Engineer: The target is a KTSC domain-containing protein, with this sequence: MKRYRNLDGNSGVTAYECGDGFIRIRFINGDTYEYTDEATGPEHVANLRQLARAGRGLATYVSRFVHDDYARKF

The starting nanobody is: EVQLVESGGGVVQPGGSLRLSCAASGFTLSSTFNYWYRQAAGIERELIASILTPNIIKYVDSVKGRFTISRDNSENTMYLQMNSLRAEDTGLYYCTAEKLGPYSPSDKGVDYWGQGTLVTVSS

Backbone model:
């Protein structure tokens, strides 16, 4: 996984992994969530990848627009 | 001191256009997620447009193709261009800002709200 830059300093996201049609997001409590084109929607997956690479707004986007629409929780 | 001040509301005929402005002070608008909400009489506030980054812009279906949200970072100001206005667009329009923060399981609350600007579409 790649380290999330956390440019605002207050995010609960620690790391992320982008792949073909998915993104996995690890939170500070140790949980990892996988979001996929099929389960979450390709627009959301694309936006999550953009915010993850930008290093800010990722956790807020998940909370506001994605909610519980993950494919898997590890 | 944080403020959001809307302007540009008014009375317009169906099919007309209005441009709403939202001037922010006390914080940098582009460091937040920014939204327009509207509220018709007797109805809950409705999220209608969002600008999260210059490349992530969202609209509710009822305004897609008619409304355009934008942000001018040099003026610390957000805009809503409203075209092809309909009677159902009548309401009080609020600009808002949400601070970027940790994951929250609760309903989303925006941190800052303007006072609202009234838009009336009547024939």
């Amino acid at each position: 996984m790649k380290r999330y830059r956390n440019l605002d300093g207050n995010s609960g996201v620690t790391a992320y992994e982008c792949g073909d049609g998915f993104i996995r997001i690890r939170f500070i409590n140790g949980d990892t969530y996988e979001y996929t084109d099929e389960a979450t929607g390709p627009e959301h997956v694309a936006n999550l990848r953009q915010l993850a690479r930008a290093g800010r707004g990722l956790a807020t986007y998940v909370s506001r627009f994605v909610h519980d629409d993950y494919a898997r929780k590890f | 001191e944080v403020q959001l001040v809307e302007s540009g509301g008014g009375v317009v005929q169906p099919g007309g256009s209005l441009r709403l402005s939202c001037a922010a002070s006390g914080f940098t608008l582009s460091s937040t997620f920014n939204y327009w909400y509207r509220q018709a009489a007797g109805i809950e506030r409705e999220l209608i447009a969002s600008i999260l980054t210059p490349n992530i812009i969202k609209y509710v279906d009822s305004v897609k193709g008619r409304f355009t949200i934008s942000r001018d970072n040099s003026e610390n100001t957000m805009y809503l261009q409203m075209n092809s206005l309909r009677a159902e667009d009548t309401g009080l329009y609020y600009c808002t800002a949400e601070k970027l923060g940790p994951y929250s399981p609760s309903d989303k609350g925006v941190d800052y709200w303007g006072q609202g600007t009234l838009v009336t579409v009547s024939s």

Analyst: All the structures and outcomes here are computed predictions, and none is an experimental measurement.

Engineer: Numbering sequentially along each chain, what does L100Y in the binder's CDR3 do?

Analyst: Computed binding goes down, so the starting design remains the template. L100 lies against the target's R56, G57 and T60 and has a backbone hydrogen bond with N10. The tyrosine design has no reliable predicted pose, so it is only an inference that the ring is too bulky for this spot.

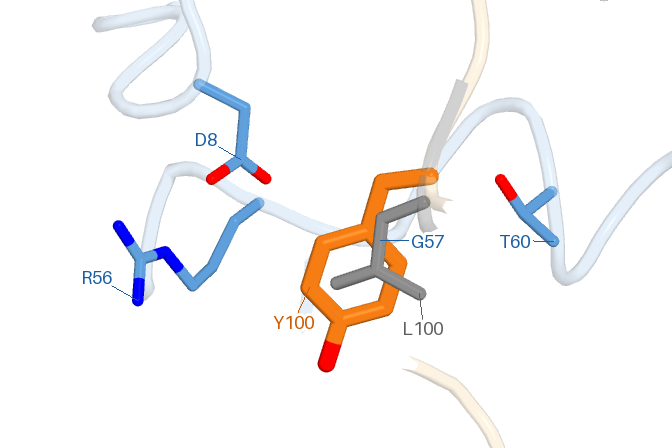
L100Y near target D8, R56, G57 and T60, with the old side chain in gray, the new one in orange and target residues in blue. Dashes in these pictures mark polar contacts in a single prediction; the description keeps to bonds found in a majority of the models.

Engineer: What about Y35F, which removes a hydroxyl in CDR1?

Analyst: Predicted binding is about the same, and the template keeps tyrosine. Either ring rests on the target's R64 and F65, which suggests that the hydroxyl adds little. Elsewhere, binder D111 gains a salt bridge to target R64 and binder Y103 meets target G12, while binder K58 leaves target Y61 and F65.

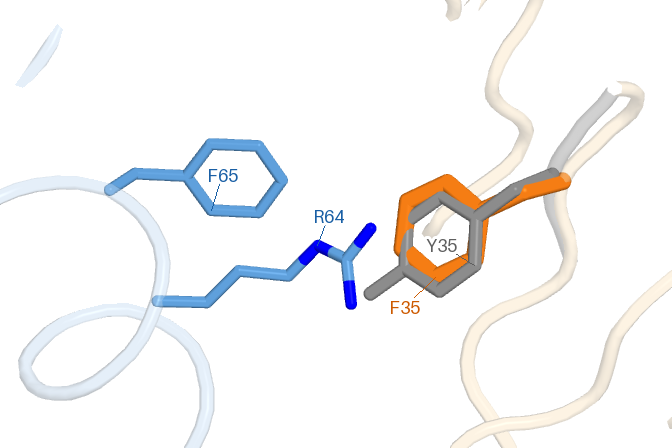
Y35F beside target R64 and F65.

Engineer: How does S31Y, also in CDR1, fare?

Analyst: It leaves computed binding essentially unchanged and is not kept. Serine only grazes the target's R56, whereas tyrosine settles against it, as aromatic rings often do with arginine. Binder K58 again loses contact with target Y61 and F65, so the gain and loss may cancel, or neither may matter much.

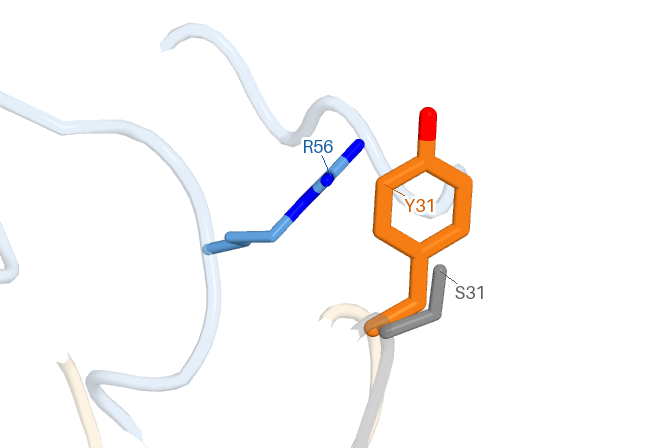
S31Y beside target R56.

Engineer: E98K reverses a charge in CDR3. What happens?

Analyst: That is expected to reduce affinity, so glutamate stays. E98 sits against the target's T60 and forms a salt bridge with R64. Lysine would put a positive charge near that arginine, making repulsion a plausible cause, although the mutant's pose is too uncertain to show it.

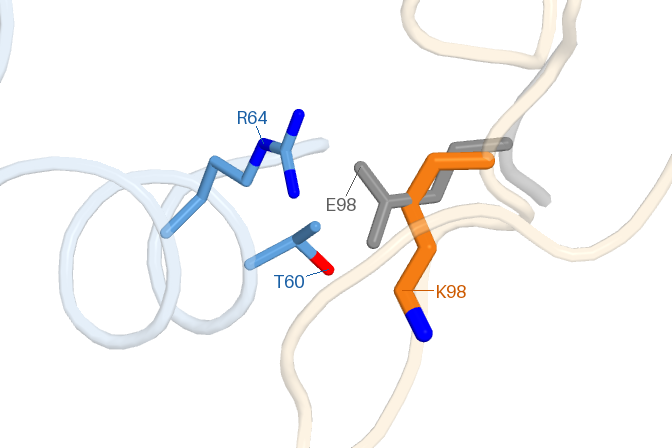
E98K with target T60 and R64.

Engineer: And P102A, further along CDR3?

Analyst: This design is predicted to bind more tightly and becomes the template. Proline leans on the target's N10, while alanine only brushes N10, S11, G12, A59 and T60. Those contacts do not explain the gain. Proline restricts the backbone, so removing its ring may let the loop settle more comfortably.

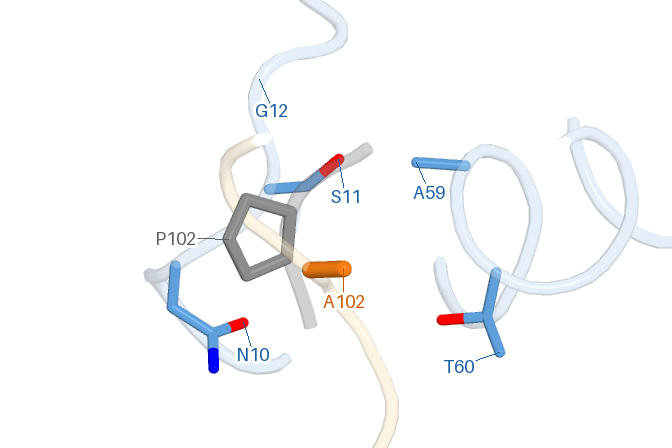
P102A among target N10, S11, G12, A59 and T60.

Engineer: With A102 in place, what does the neighbouring mutation Y103S do?

Analyst: Computed binding goes up sharply, and S103 joins A102 in the template. Y103 lies against target F27 and S63 in the starting design, but after P102A it only skims N10, G12 and I28. Serine also makes little contact, lightly touching target G12 and F27.

The larger changes are elsewhere. Binder S31 gains a backbone hydrogen bond with target R56, binder L100 closes against that arginine, and binder A102 meets target A59. Hydrogen bonds from binder Y35 to target R64 and binder T53 to target Q50 are lost. Shedding a large, poorly engaged ring may let its neighbours fit better.

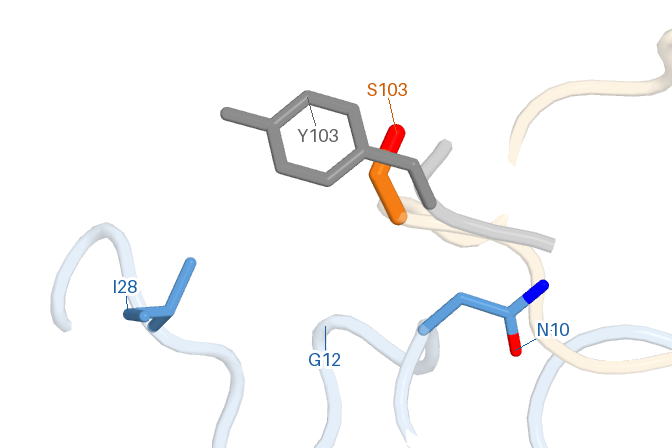
Y103S near target N10, G12 and I28.

Engineer: What comes of L100A in CDR3?

Analyst: It is expected to hurt badly, and leucine is retained. In the template, L100 still covers the target's R56, G57 and T60, with its backbone hydrogen bond to N10. The alanine design cannot be placed on the target with confidence. Since tyrosine also does worse, the site seems to suit leucine's intermediate size and branched shape.

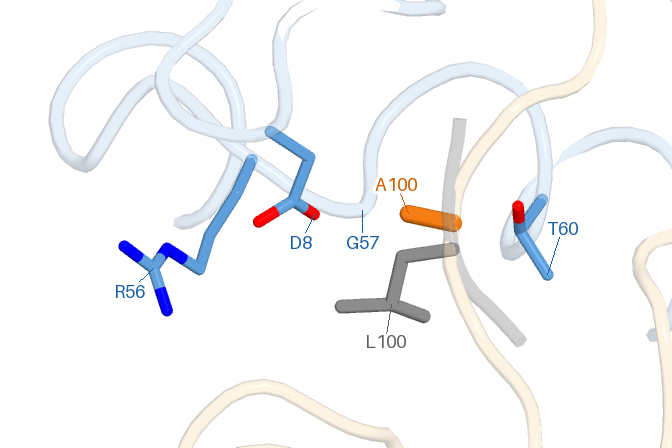
L100A with target D8, R56, G57 and T60.

Engineer: How about A102G, which removes a methyl group from the same loop?

Analyst: That is expected to enhance affinity, so the template now carries G102 and S103. By this stage, A102 has a backbone-to-backbone hydrogen bond with target G12 and touches target A59. Glycine keeps the bond but gives up the A59 contact, and binder S31 loses its bond to target R56. Lost contacts hardly explain a gain, but the progression from proline to alanine to glycine suggests that small size or backbone freedom matters here.

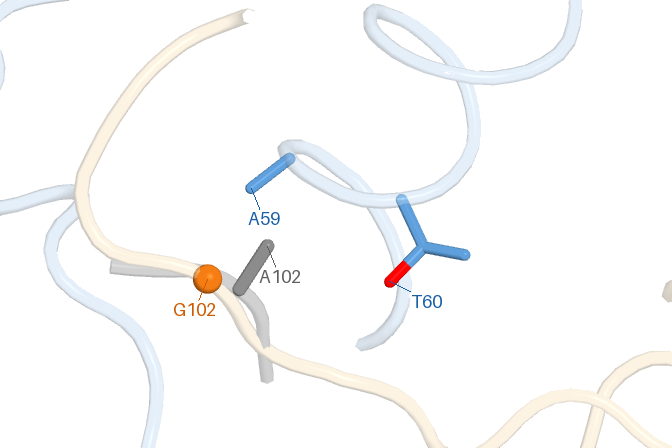
A102G near target A59 and T60.

Engineer: Moving to CDR2, what does I56Y do?

Analyst: The design is predicted to bind far more weakly and is set aside. Isoleucine fits against N47, Q50 and L51 on a target helix. Tyrosine keeps N47 and reaches target Y61, but leaves Q50 and L51, while binder K58 comes off target F65. A long, flat ring probably matches this helical surface less well than a compact, branched side chain.

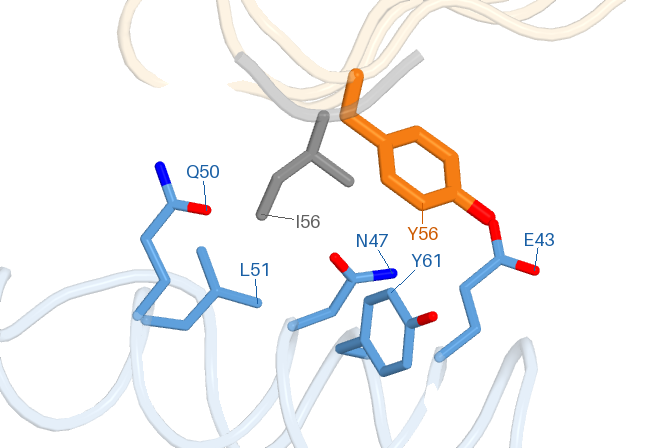
I56Y with target E43, N47, Q50, L51 and Y61.

Engineer: What is the outcome for G101E in CDR3?

Analyst: Computed binding goes down, so glycine stays. G101 has a backbone hydrogen bond with target T60. Glutamate trades it for hydrogen bonds to target Y4 and S11, backbone-mediated bonds with N10, G57, L58 and A59, and broader packing in that area. Binder S31 and S106 also gain backbone bonds with target R56 and S63, respectively.

However, the new carboxylate lies close to the target's negatively charged D8. Repulsion, the cost of stripping water from a charge and the lost T60 bond may together outweigh everything gained.

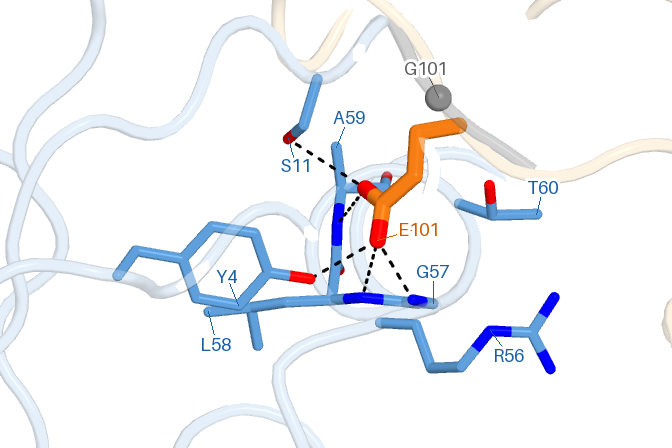
G101E among target Y4, S11, R56, G57, L58, A59 and T60.

Engineer: And L52F in CDR2?

Analyst: It is expected to reduce affinity greatly, and the template keeps leucine. L52 nestles against the target's aromatic Y61 and F65. Phenylalanine contacts target L51, R56 and G57 instead. Such a different set of partners suggests that the ring does not fit the original space and shifts how the binder sits, even though both side chains are hydrophobic.

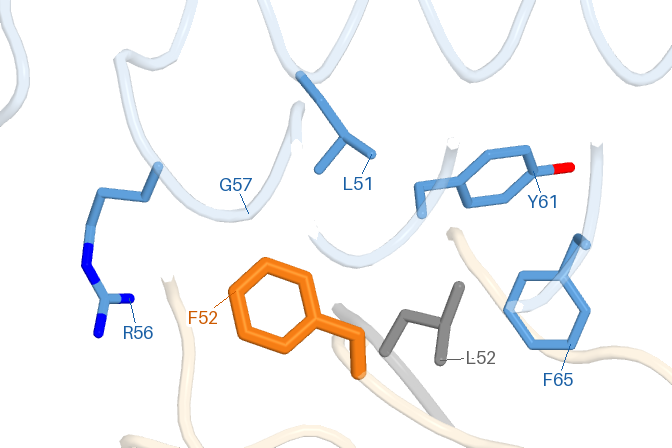
L52F with target L51, R56, G57, Y61 and F65.

Engineer: How does I56H in CDR2 compare with the template?

Analyst: Computed binding goes down steeply, so it is not adopted. Histidine keeps isoleucine's contacts with target N47 and Q50 and adds a hydrogen bond to Q50, but loses L51. Binder K58 also leaves target F65. New polar links from binder Y37 and D111 to target R64, and from binder D107 to target S63, do not make up the difference. The nonpolar contact with L51 may be worth more.

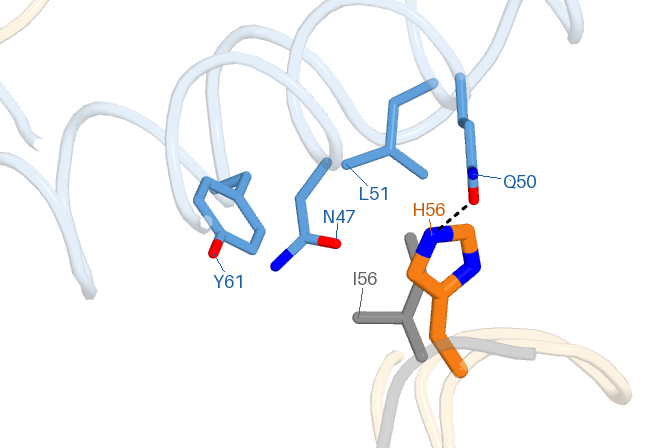
I56H beside target N47, Q50, L51 and Y61.

Engineer: S50M lengthens a CDR2 side chain. What follows?

Analyst: This mutation is expected to hurt, and serine remains. S50 scarcely reaches the target's F65, whereas methionine presses against it. Binder S31, Y37 and T53 gain hydrogen bonds to target R56, R64 and Q50, respectively, but binder K58 loses its own contact with F65. Methionine may crowd an occupied surface, though the contacts give no clear explanation.

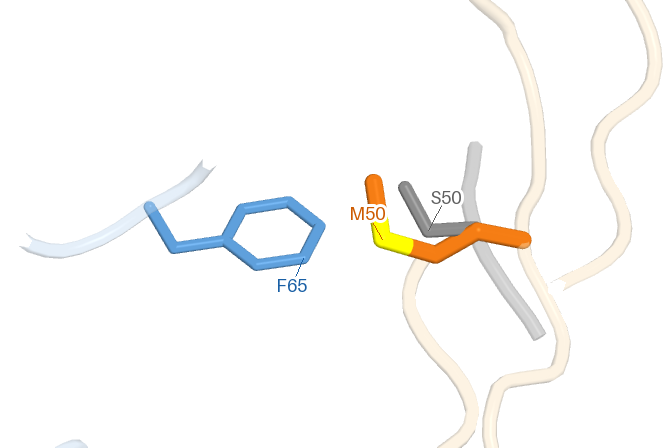
S50M beside target F65.

Engineer: What about D107Q in CDR3?

Analyst: The design is predicted to bind more weakly, so aspartate is kept. In the template, D107 forms a salt bridge with target R64. Neutral glutamine makes only glancing contact with target S63, R64 and H67. Binder S31 regains its backbone bond with target R56, but that apparently cannot replace the charge pair.

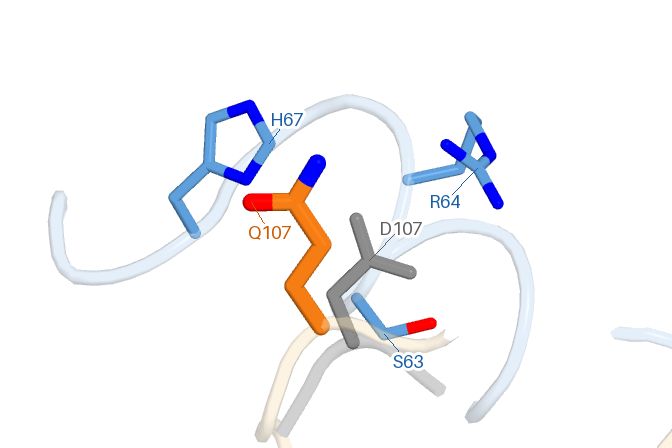
D107Q near target S63, R64 and H67.

Engineer: What does I56D do in CDR2?

Analyst: It is expected to reduce affinity substantially, and the template is unchanged. Where isoleucine spans target N47, Q50 and L51, aspartate just grazes N47, and binder K58 again slips off target F65. A short, charged side chain probably offers too little nonpolar surface for this patch.

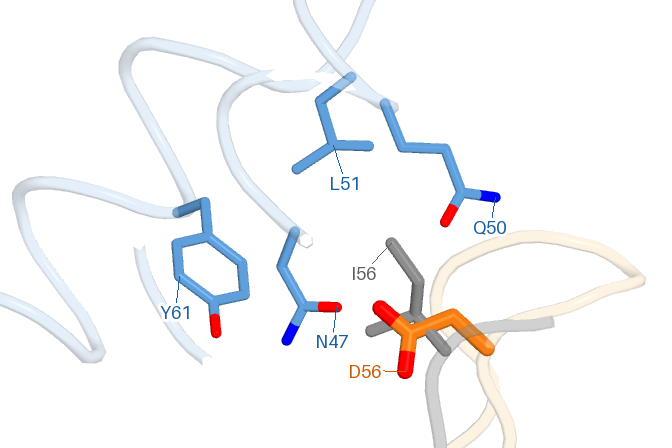
I56D with target N47, Q50, L51 and Y61.

Engineer: And I56T at the same position?

Analyst: This design is predicted to bind much more weakly, so isoleucine stays. Threonine is branched like isoleucine, but shorter and polar. It only brushes target N47 and Q50 and misses L51, while binder K58 loses its salt bridge with target E43. Tyrosine, histidine, aspartate and threonine all lose L51, which points to that hydrophobic contact as a likely reason isoleucine is favored.

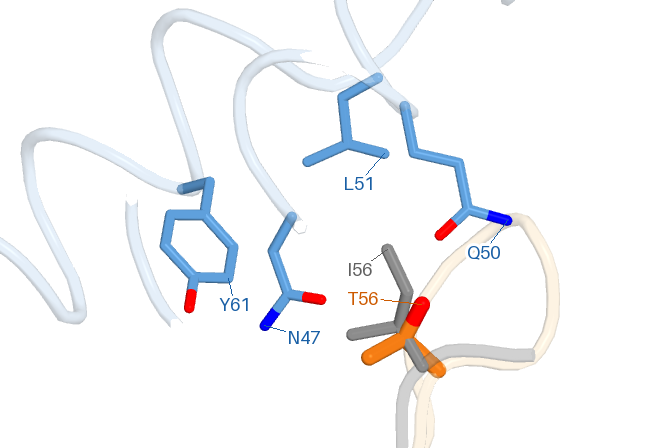
I56T with target N47, Q50, L51 and Y61.

Engineer: Which design is best overall?

Analyst: The one carrying P102G, reached through alanine, and Y103S. It is predicted to bind far more tightly than the starting nanobody, and its interface is modelled with confidence. Its sequence is: EVQLVESGGGVVQPGGSLRLSCAASGFTLSSTFNYWYRQAAGIERELIASILTPNIIKYVDSVKGRFTISRDNSENTMYLQMNSLRAEDTGLYYCTAEKLGGSSPSDKGVDYWGQGTLVTVSS

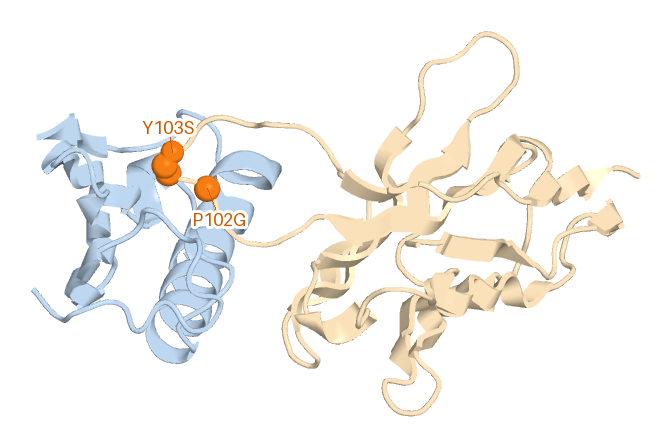
The whole final complex, with the target in pale blue, the binder in pale orange and the side chains that differ from the start as orange spheres.

Engineer: So what does this target want from a binder?

Analyst: The predictions favor closely fitted hydrophobic side chains on the target's helices. Binder I56 meets target N47, Q50 and L51, binder L52 meets Y61 and F65, and binder L100 covers R56, G57 and T60. Binder position 35 accepts tyrosine or phenylalanine against target R64 and F65. Acidic residues are favored at binder 98 and 107, both paired with target R64.

In CDR3, the preference is for glycine at 101 and 102, with backbone bonds to target T60 and G12, followed by a small serine at 103. Other modelled contacts are untested by mutation: binder F33 with target L51, G57, T60 and Y61, binder K58 with target E43 and F65, and binder P105 with target F27 and Y33.

On the binder, the predictions argue against aromatic rings at 52, 56 or 100, polar residues at 56, alanine at 100, methionine at 50, glutamate at 101, and giving up either negative charge at 98 or 107. They favor a good fit and a compact, flexible stretch of CDR3 over simply adding contacts.